The target is glutaredoxin from Nitrospinota.

Target sequence: MKSISLIYSSSCPNYKPTRQMLEEIGLAFIEINQDDLHEGCFGKNFSSPTVLVDNDIVIFGGETDSSEGACTTNLPDNEELRNLLSGLT

Starting binder sequence: SSFKILNFTVDLGPGFSVKELFEIAKRVRREIKKKYPDVLMVVVKIQGNRLTIFIFVPEEEFSEEEDKEILKDARKILMKVAEEIKKRQ

Nothing here has been tested in the laboratory; all structures and binding effects are computed.

## Variant 1

Binder Ile46 rests against target Ile57 and shares backbone hydrogen bonds with Val58, while binder Phe56 contacts target Phe42. What follows from changing isoleucine 46 to glutamate and phenylalanine 56 to tyrosine?

Prediction: Computed binding goes down from the starting design, which remains the reference. No reliable complex emerges. A charge beside hydrophobic Ile57 is probably costly, though the tyrosine may contribute.

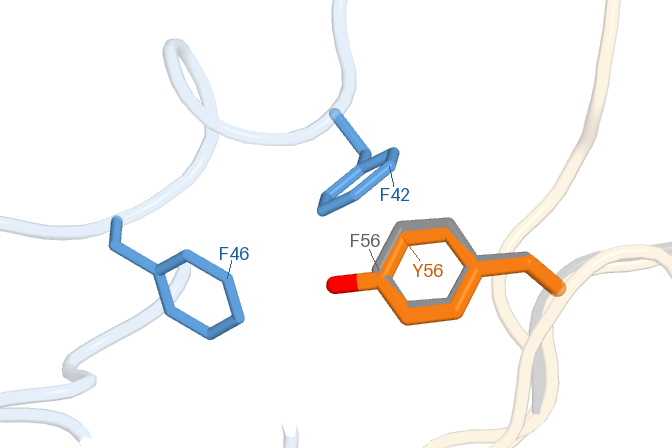
Phenylalanine 56 to tyrosine, overlaid on the reference pose near target Phe42 and Phe46, with the old side chain gray, the new one orange and target residues blue. Throughout, dashed lines are the polar contacts of just the one model drawn; the text goes by what most predictions agree on, which may be fewer bonds.

## Variant 2

Binder Phe22 lies against target Val53, Ile57, Ile59 and Leu88, and binder Phe54 touches target Thr64. How does changing phenylalanine 22 to leucine and phenylalanine 54 to histidine affect binding?

Prediction: The variant is expected to be a weaker binder, and its placement is uncertain. Leucine may be too small to cover that hydrophobic patch, but either change could be responsible.

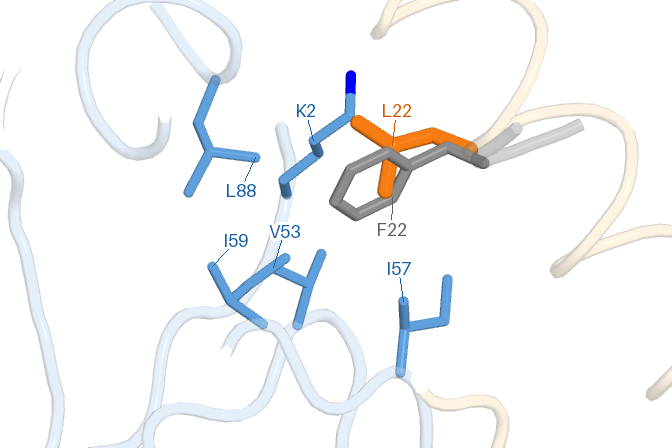
Phenylalanine 22 to leucine, with target Val53, Ile57, Ile59 and Leu88.

## Variant 3

What happens on changing only isoleucine 46 to phenylalanine, where the binder's second strand meets target Ile57 and Val58?

Prediction: Predicted affinity is lower, with no dependable binding arrangement. Hydrophobicity alone seems insufficient, as the ring may fit poorly where the two backbones pair.

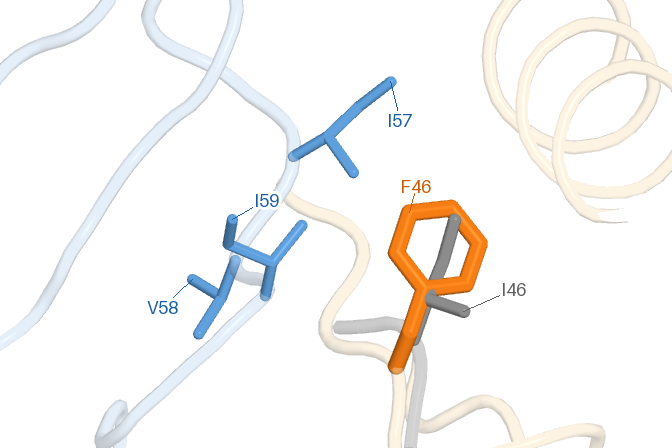
Isoleucine 46 to phenylalanine, overlaid on the reference pose beside target Ile57, Val58 and Ile59.

## Variant 4

Binder Phe54, on the third strand, leans on target Thr64. What does changing phenylalanine 54 to methionine do?

Prediction: Computed binding goes up sharply, and this variant becomes the reference. Met54 only grazes target Phe46, Val58, Gly62 and Thr64. Binder Gly48 gains a backbone hydrogen bond to target Glu80, while binder Ile5 leaves target Asn45. A flexible side chain may let the partners settle together better than a rigid ring does.

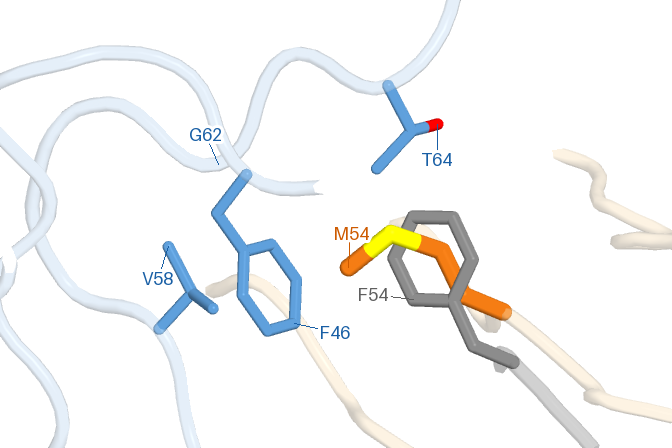
Phenylalanine 54 to methionine, with target Phe46, Val58, Gly62 and Thr64.

## Variant 5

Binder Val42, on the second strand, makes only faint contact with target Asp56. Does changing valine 42 to threonine matter?

Prediction: This is a poorer predicted binder. Thr42 keeps the faint contact, but binder Val18 loses target Leu84 and binder Gly48 loses its bond to target Glu80. The local contacts do not explain the decline.

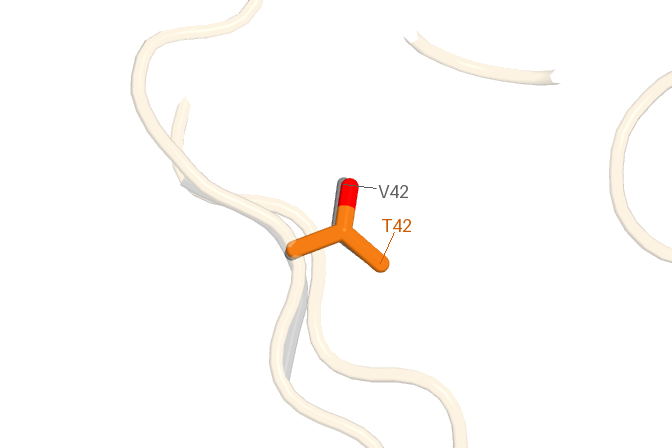
Valine 42 to threonine, with no target residue near enough to draw.

## Variant 6

Binder Ser1 has no lasting contact with the target. What is the effect of changing serine 1 to asparagine?

Prediction: Predicted affinity is about the same, and the reference stays. Asn1 also finds no steady partner. The bond from binder Gly48 to target Glu80 disappears, suggesting that it counts for little by itself.

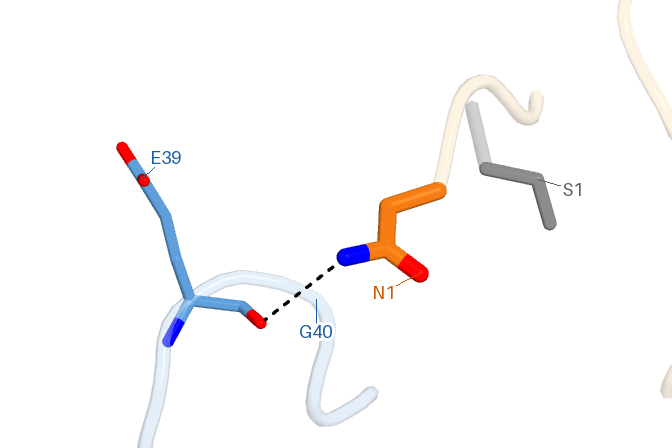
Serine 1 to asparagine, with target Glu39 and Gly40.

## Variant 7

Binder Lys45 lies along target Val58 and hydrogen-bonds to the backbone of Gly61. How does the complex respond to changing lysine 45 to methionine?

Prediction: The change is predicted to destabilize the complex greatly, leaving the binder's position unresolved. Methionine resembles lysine's hydrocarbon stem but lacks its amino group, so the bond to Gly61 probably matters.

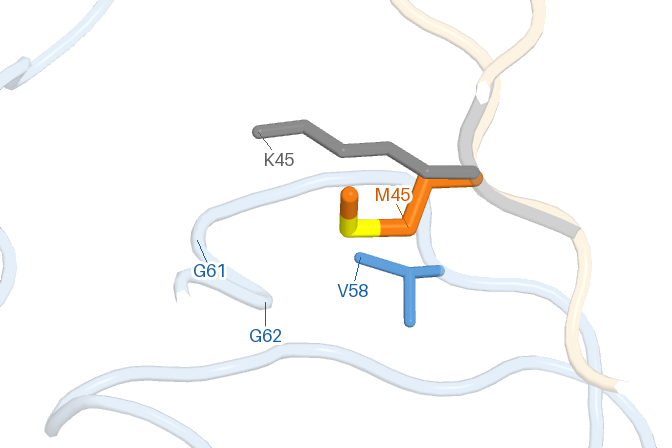
Lysine 45 to methionine, overlaid on the reference pose near target Val58, Gly61 and Gly62.

## Variant 8

Binder Leu40 touches target Phe42, and binder Lys45 reaches target Val58 and Gly61. What comes of changing leucine 40 to phenylalanine and lysine 45 to tyrosine?

Prediction: Computed binding goes down steeply, and no convincing complex forms. Losing lysine's flexible, charged tip may again be costly, although the added bulk at position 40 could share the blame.

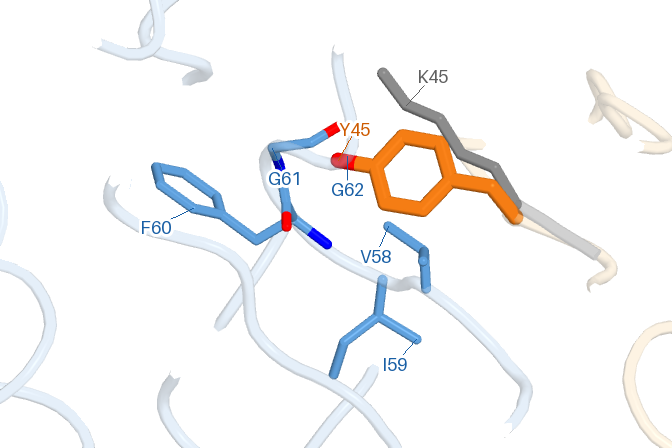
Lysine 45 to tyrosine, overlaid on the reference pose beside target Val58 through Gly62.

## Variant 9

In the reference, binder Lys26 sits near the like-charged target Lys2, and binder Gly48 forms a backbone hydrogen bond with target Glu80. What about changing lysine 26 to glutamate and glycine 48 to arginine?

Prediction: The variant is expected to be a stronger binder and becomes the reference. Glu26 forms a salt bridge with target Lys2, despite lying near the acidic Asp54. Arg48 keeps the backbone bond, lies against target Glu80 and forms salt bridges with both Asp77 and Glu80. Better charge matching is the likely reason, though neither change is tested alone.

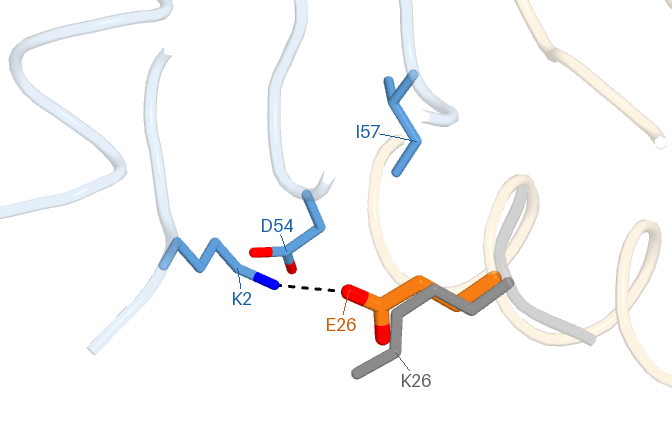
Lysine 26 to glutamate, with target Lys2, Asp54 and Ile57.

## Variant 10

Binder Met41 contacts target Phe42, while the backbone of binder Val44 pairs with target Asp56 and Val58. Where does changing methionine 41 to glutamine and valine 44 to arginine lead?

Prediction: Predicted affinity is much lower, and the model cannot place the binder with confidence. Valine suits a strand, and a long, charged replacement may disturb the pairing; glutamine's share is unknown.

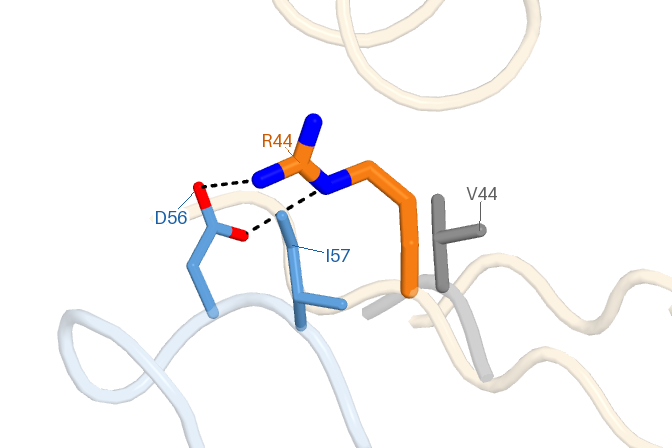
Valine 44 to arginine, with target Asp56 and Ile57.

## Variant 11

Binder Leu40 meets target Phe42, and binder Met54 now rests on target Phe46. How does the design fare on changing leucine 40 to phenylalanine and methionine 54 to glutamine?

Prediction: It is a far poorer predicted binder, with no trustworthy arrangement on the target. Polar glutamine may suit Phe46 badly, or the ring at position 40 may crowd target Phe42.

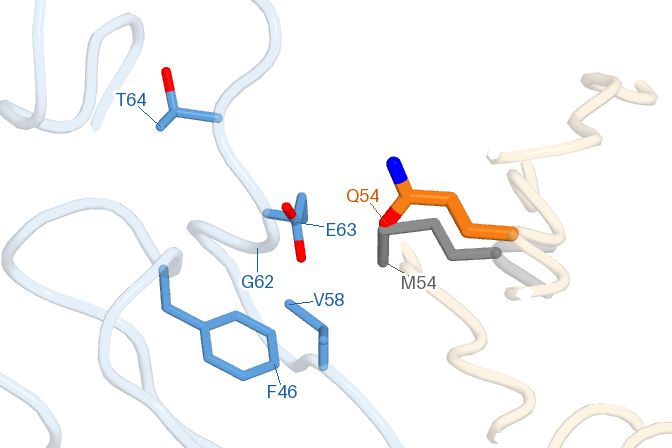
Methionine 54 to glutamine, with target Phe46, Val58 and Gly62 through Thr64.

## Variant 12

Binder Met41 sits against target Phe42. What results from changing methionine 41 to phenylalanine?

Prediction: Computed binding goes down. Phe41 still touches target Phe42, and binder Val43 joins it, but binder Phe3 and Leu40 lose that contact. Binder Arg48 also loses its salt bridge to target Asp77. The rigid ring seems to displace its neighbors.

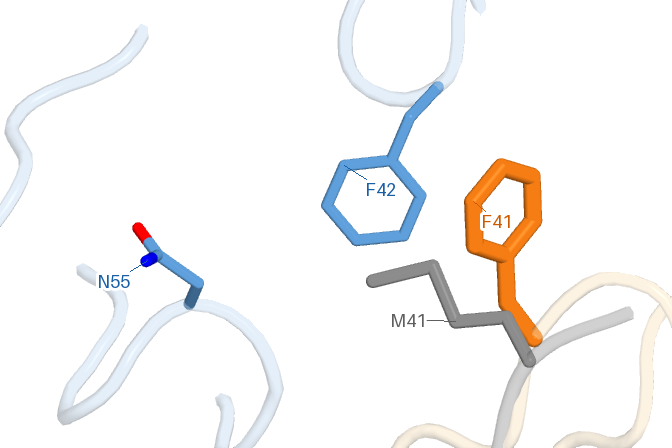
Methionine 41 to phenylalanine, with target Phe42 and Asn55.

## Variant 13

Binder Arg29, on the first helix, lies against target Asp56 and forms a salt bridge with it. What does changing arginine 29 to glutamate bring?

Prediction: A much weaker binder is expected. It docks differently, with Glu29 touching target Asn74. Turning attraction to Asp56 into repulsion probably disfavors the original arrangement.

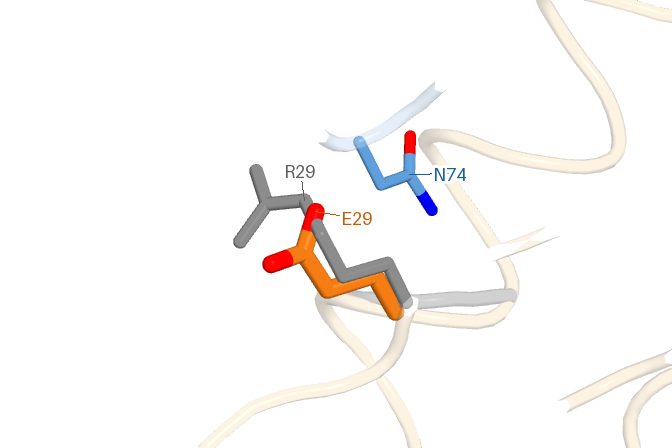
Arginine 29 to glutamate near target Asn74, with the old binder overlaid on the new pose.

## Variant 14

Binder Leu21 has no steady target partner, and binder Met41 contacts target Phe42. What is the outcome of changing leucine 21 to lysine and methionine 41 to lysine?

Prediction: The pair is predicted to stabilize the complex, and both enter the reference. Lys21 just brushes target Glu80. Lys41 keeps the Phe42 contact, adding a hydrogen bond to target Asn55's backbone and a salt bridge with Asp56. Binder Glu26 gains contact with target Ile57, while binder Val43 leaves target Asp56 and binder Arg48 loses its Glu80 salt bridge. Lysine's flexible stem and charged tip appear to suit position 41, but the credit cannot be divided.

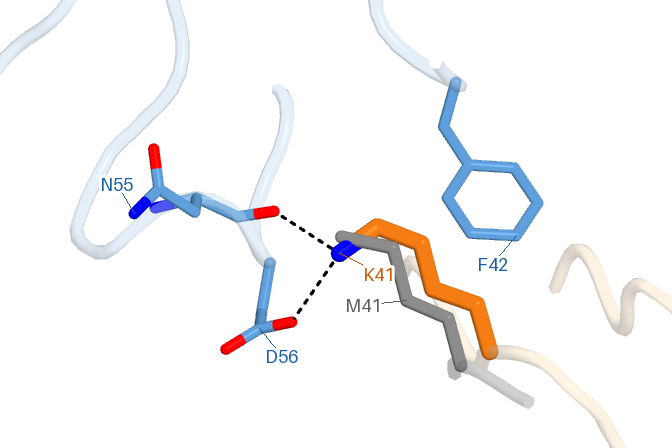
Methionine 41 to lysine, with target Phe42, Asn55 and Asp56.

## Variant 15

Binder Leu40 touches target Phe42, while binder Ile46 contacts target Ile57 and Leu84 and pairs with Val58. What follows from changing leucine 40 to valine and isoleucine 46 to valine?

Prediction: Predicted affinity is far lower, and the docking becomes uncertain. Each side chain loses a carbon, so either or both may fall short of their hydrophobic partners.

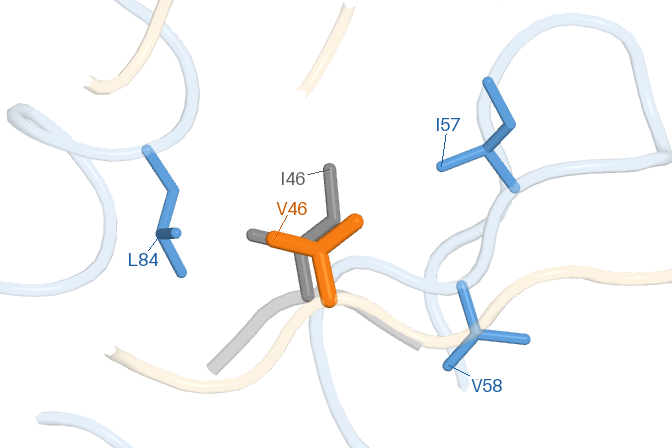
Isoleucine 46 to valine, with target Ile57, Val58 and Leu84.

## Variant 16

Binder Lys68, on the second helix, has no persistent target contact. What does changing lysine 68 to glutamate do?

Prediction: Computed binding is essentially unchanged, so the change is not kept. Binder Arg48 regains its salt bridge with target Glu80, but Glu68 stays clear of the target, which probably explains the tolerance.

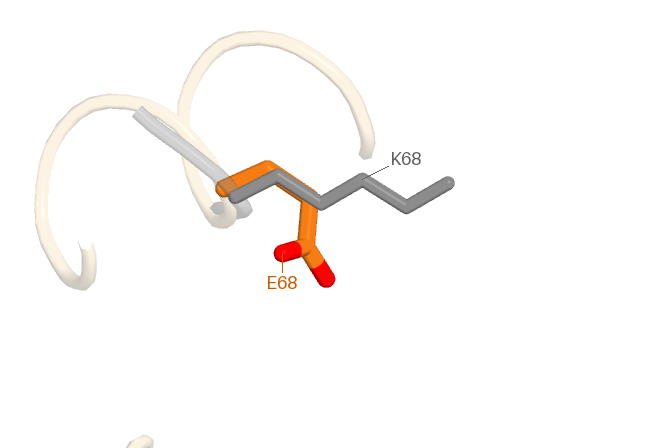
Lysine 68 to glutamate, with no target residue within drawing range.

## Variant 17

Binder Ser1 still lacks a steady partner. How does changing serine 1 to asparagine affect the current reference?

Prediction: Predicted affinity holds level, and serine stays. Asn1 makes no lasting contact either, so this end of the chain seems to contribute little.

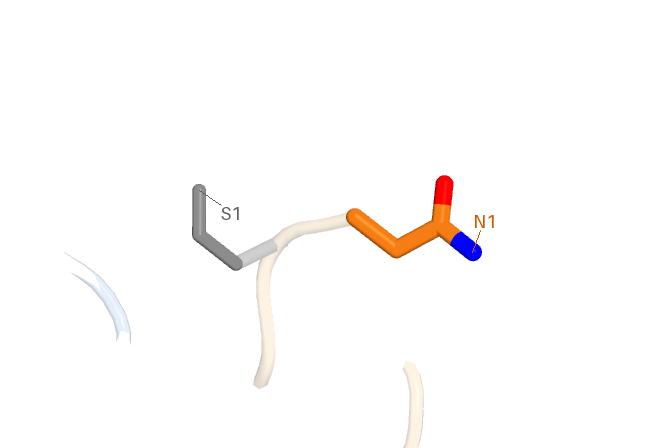
Serine 1 to asparagine, with the old binder overlaid on the new pose and no target residue close enough to show.

## What the predictions favor

The best design is variant 14, a far better predicted binder than the start, with a confidently modelled interface. It carries Lys21, Glu26, Lys41, Arg48 and Met54.

Final binder sequence: SSFKILNFTVDLGPGFSVKEKFEIAERVRREIKKKYPDVLKVVVKIQRNRLTIMIFVPEEEFSEEEDKEILKDARKILMKVAEEIKKRQ

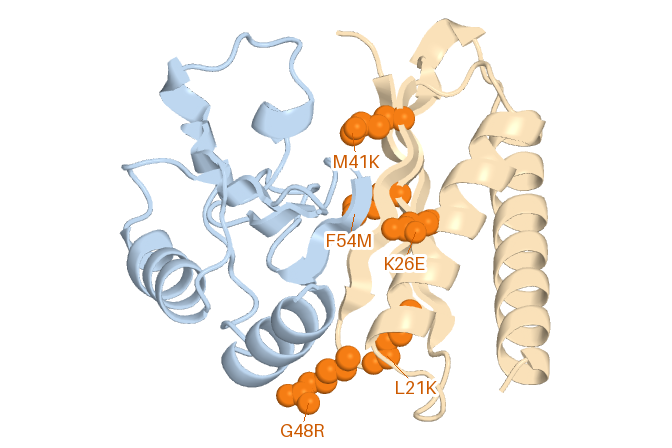
The final complex, with the target pale blue, the binder pale orange and the changed side chains as orange spheres.

The predictions favor a binder strand that pairs through Val44 and Ile46 with target Asp56 and Val58, with Lys45 reaching target Gly61. Hydrophobic side chains of the right size surround it: binder Phe22 and Ile46 cover the patch around target Ile57, and binder Phe3, Leu40 and Phe56 meet target Phe42. At binder position 54, flexible methionine is strongly preferred to phenylalanine, although it is not among the main final contacts.

Charges should complement the target, with binder Arg29 and Lys41 facing Asp56, binder Arg48 near Asp77 and Glu80, and binder Glu26 beside Lys2. The evidence for positions 26 and 48, and for lysine at 41, comes from paired changes.

The predictions argue against phenylalanine at binder positions 41 or 46, threonine at 42, an acid at 29 and loss of the lysine at 45. Paired changes also caution against smaller side chains at 22 or 46, resizing Leu40, charges at 44 or 46, and polar residues at 54.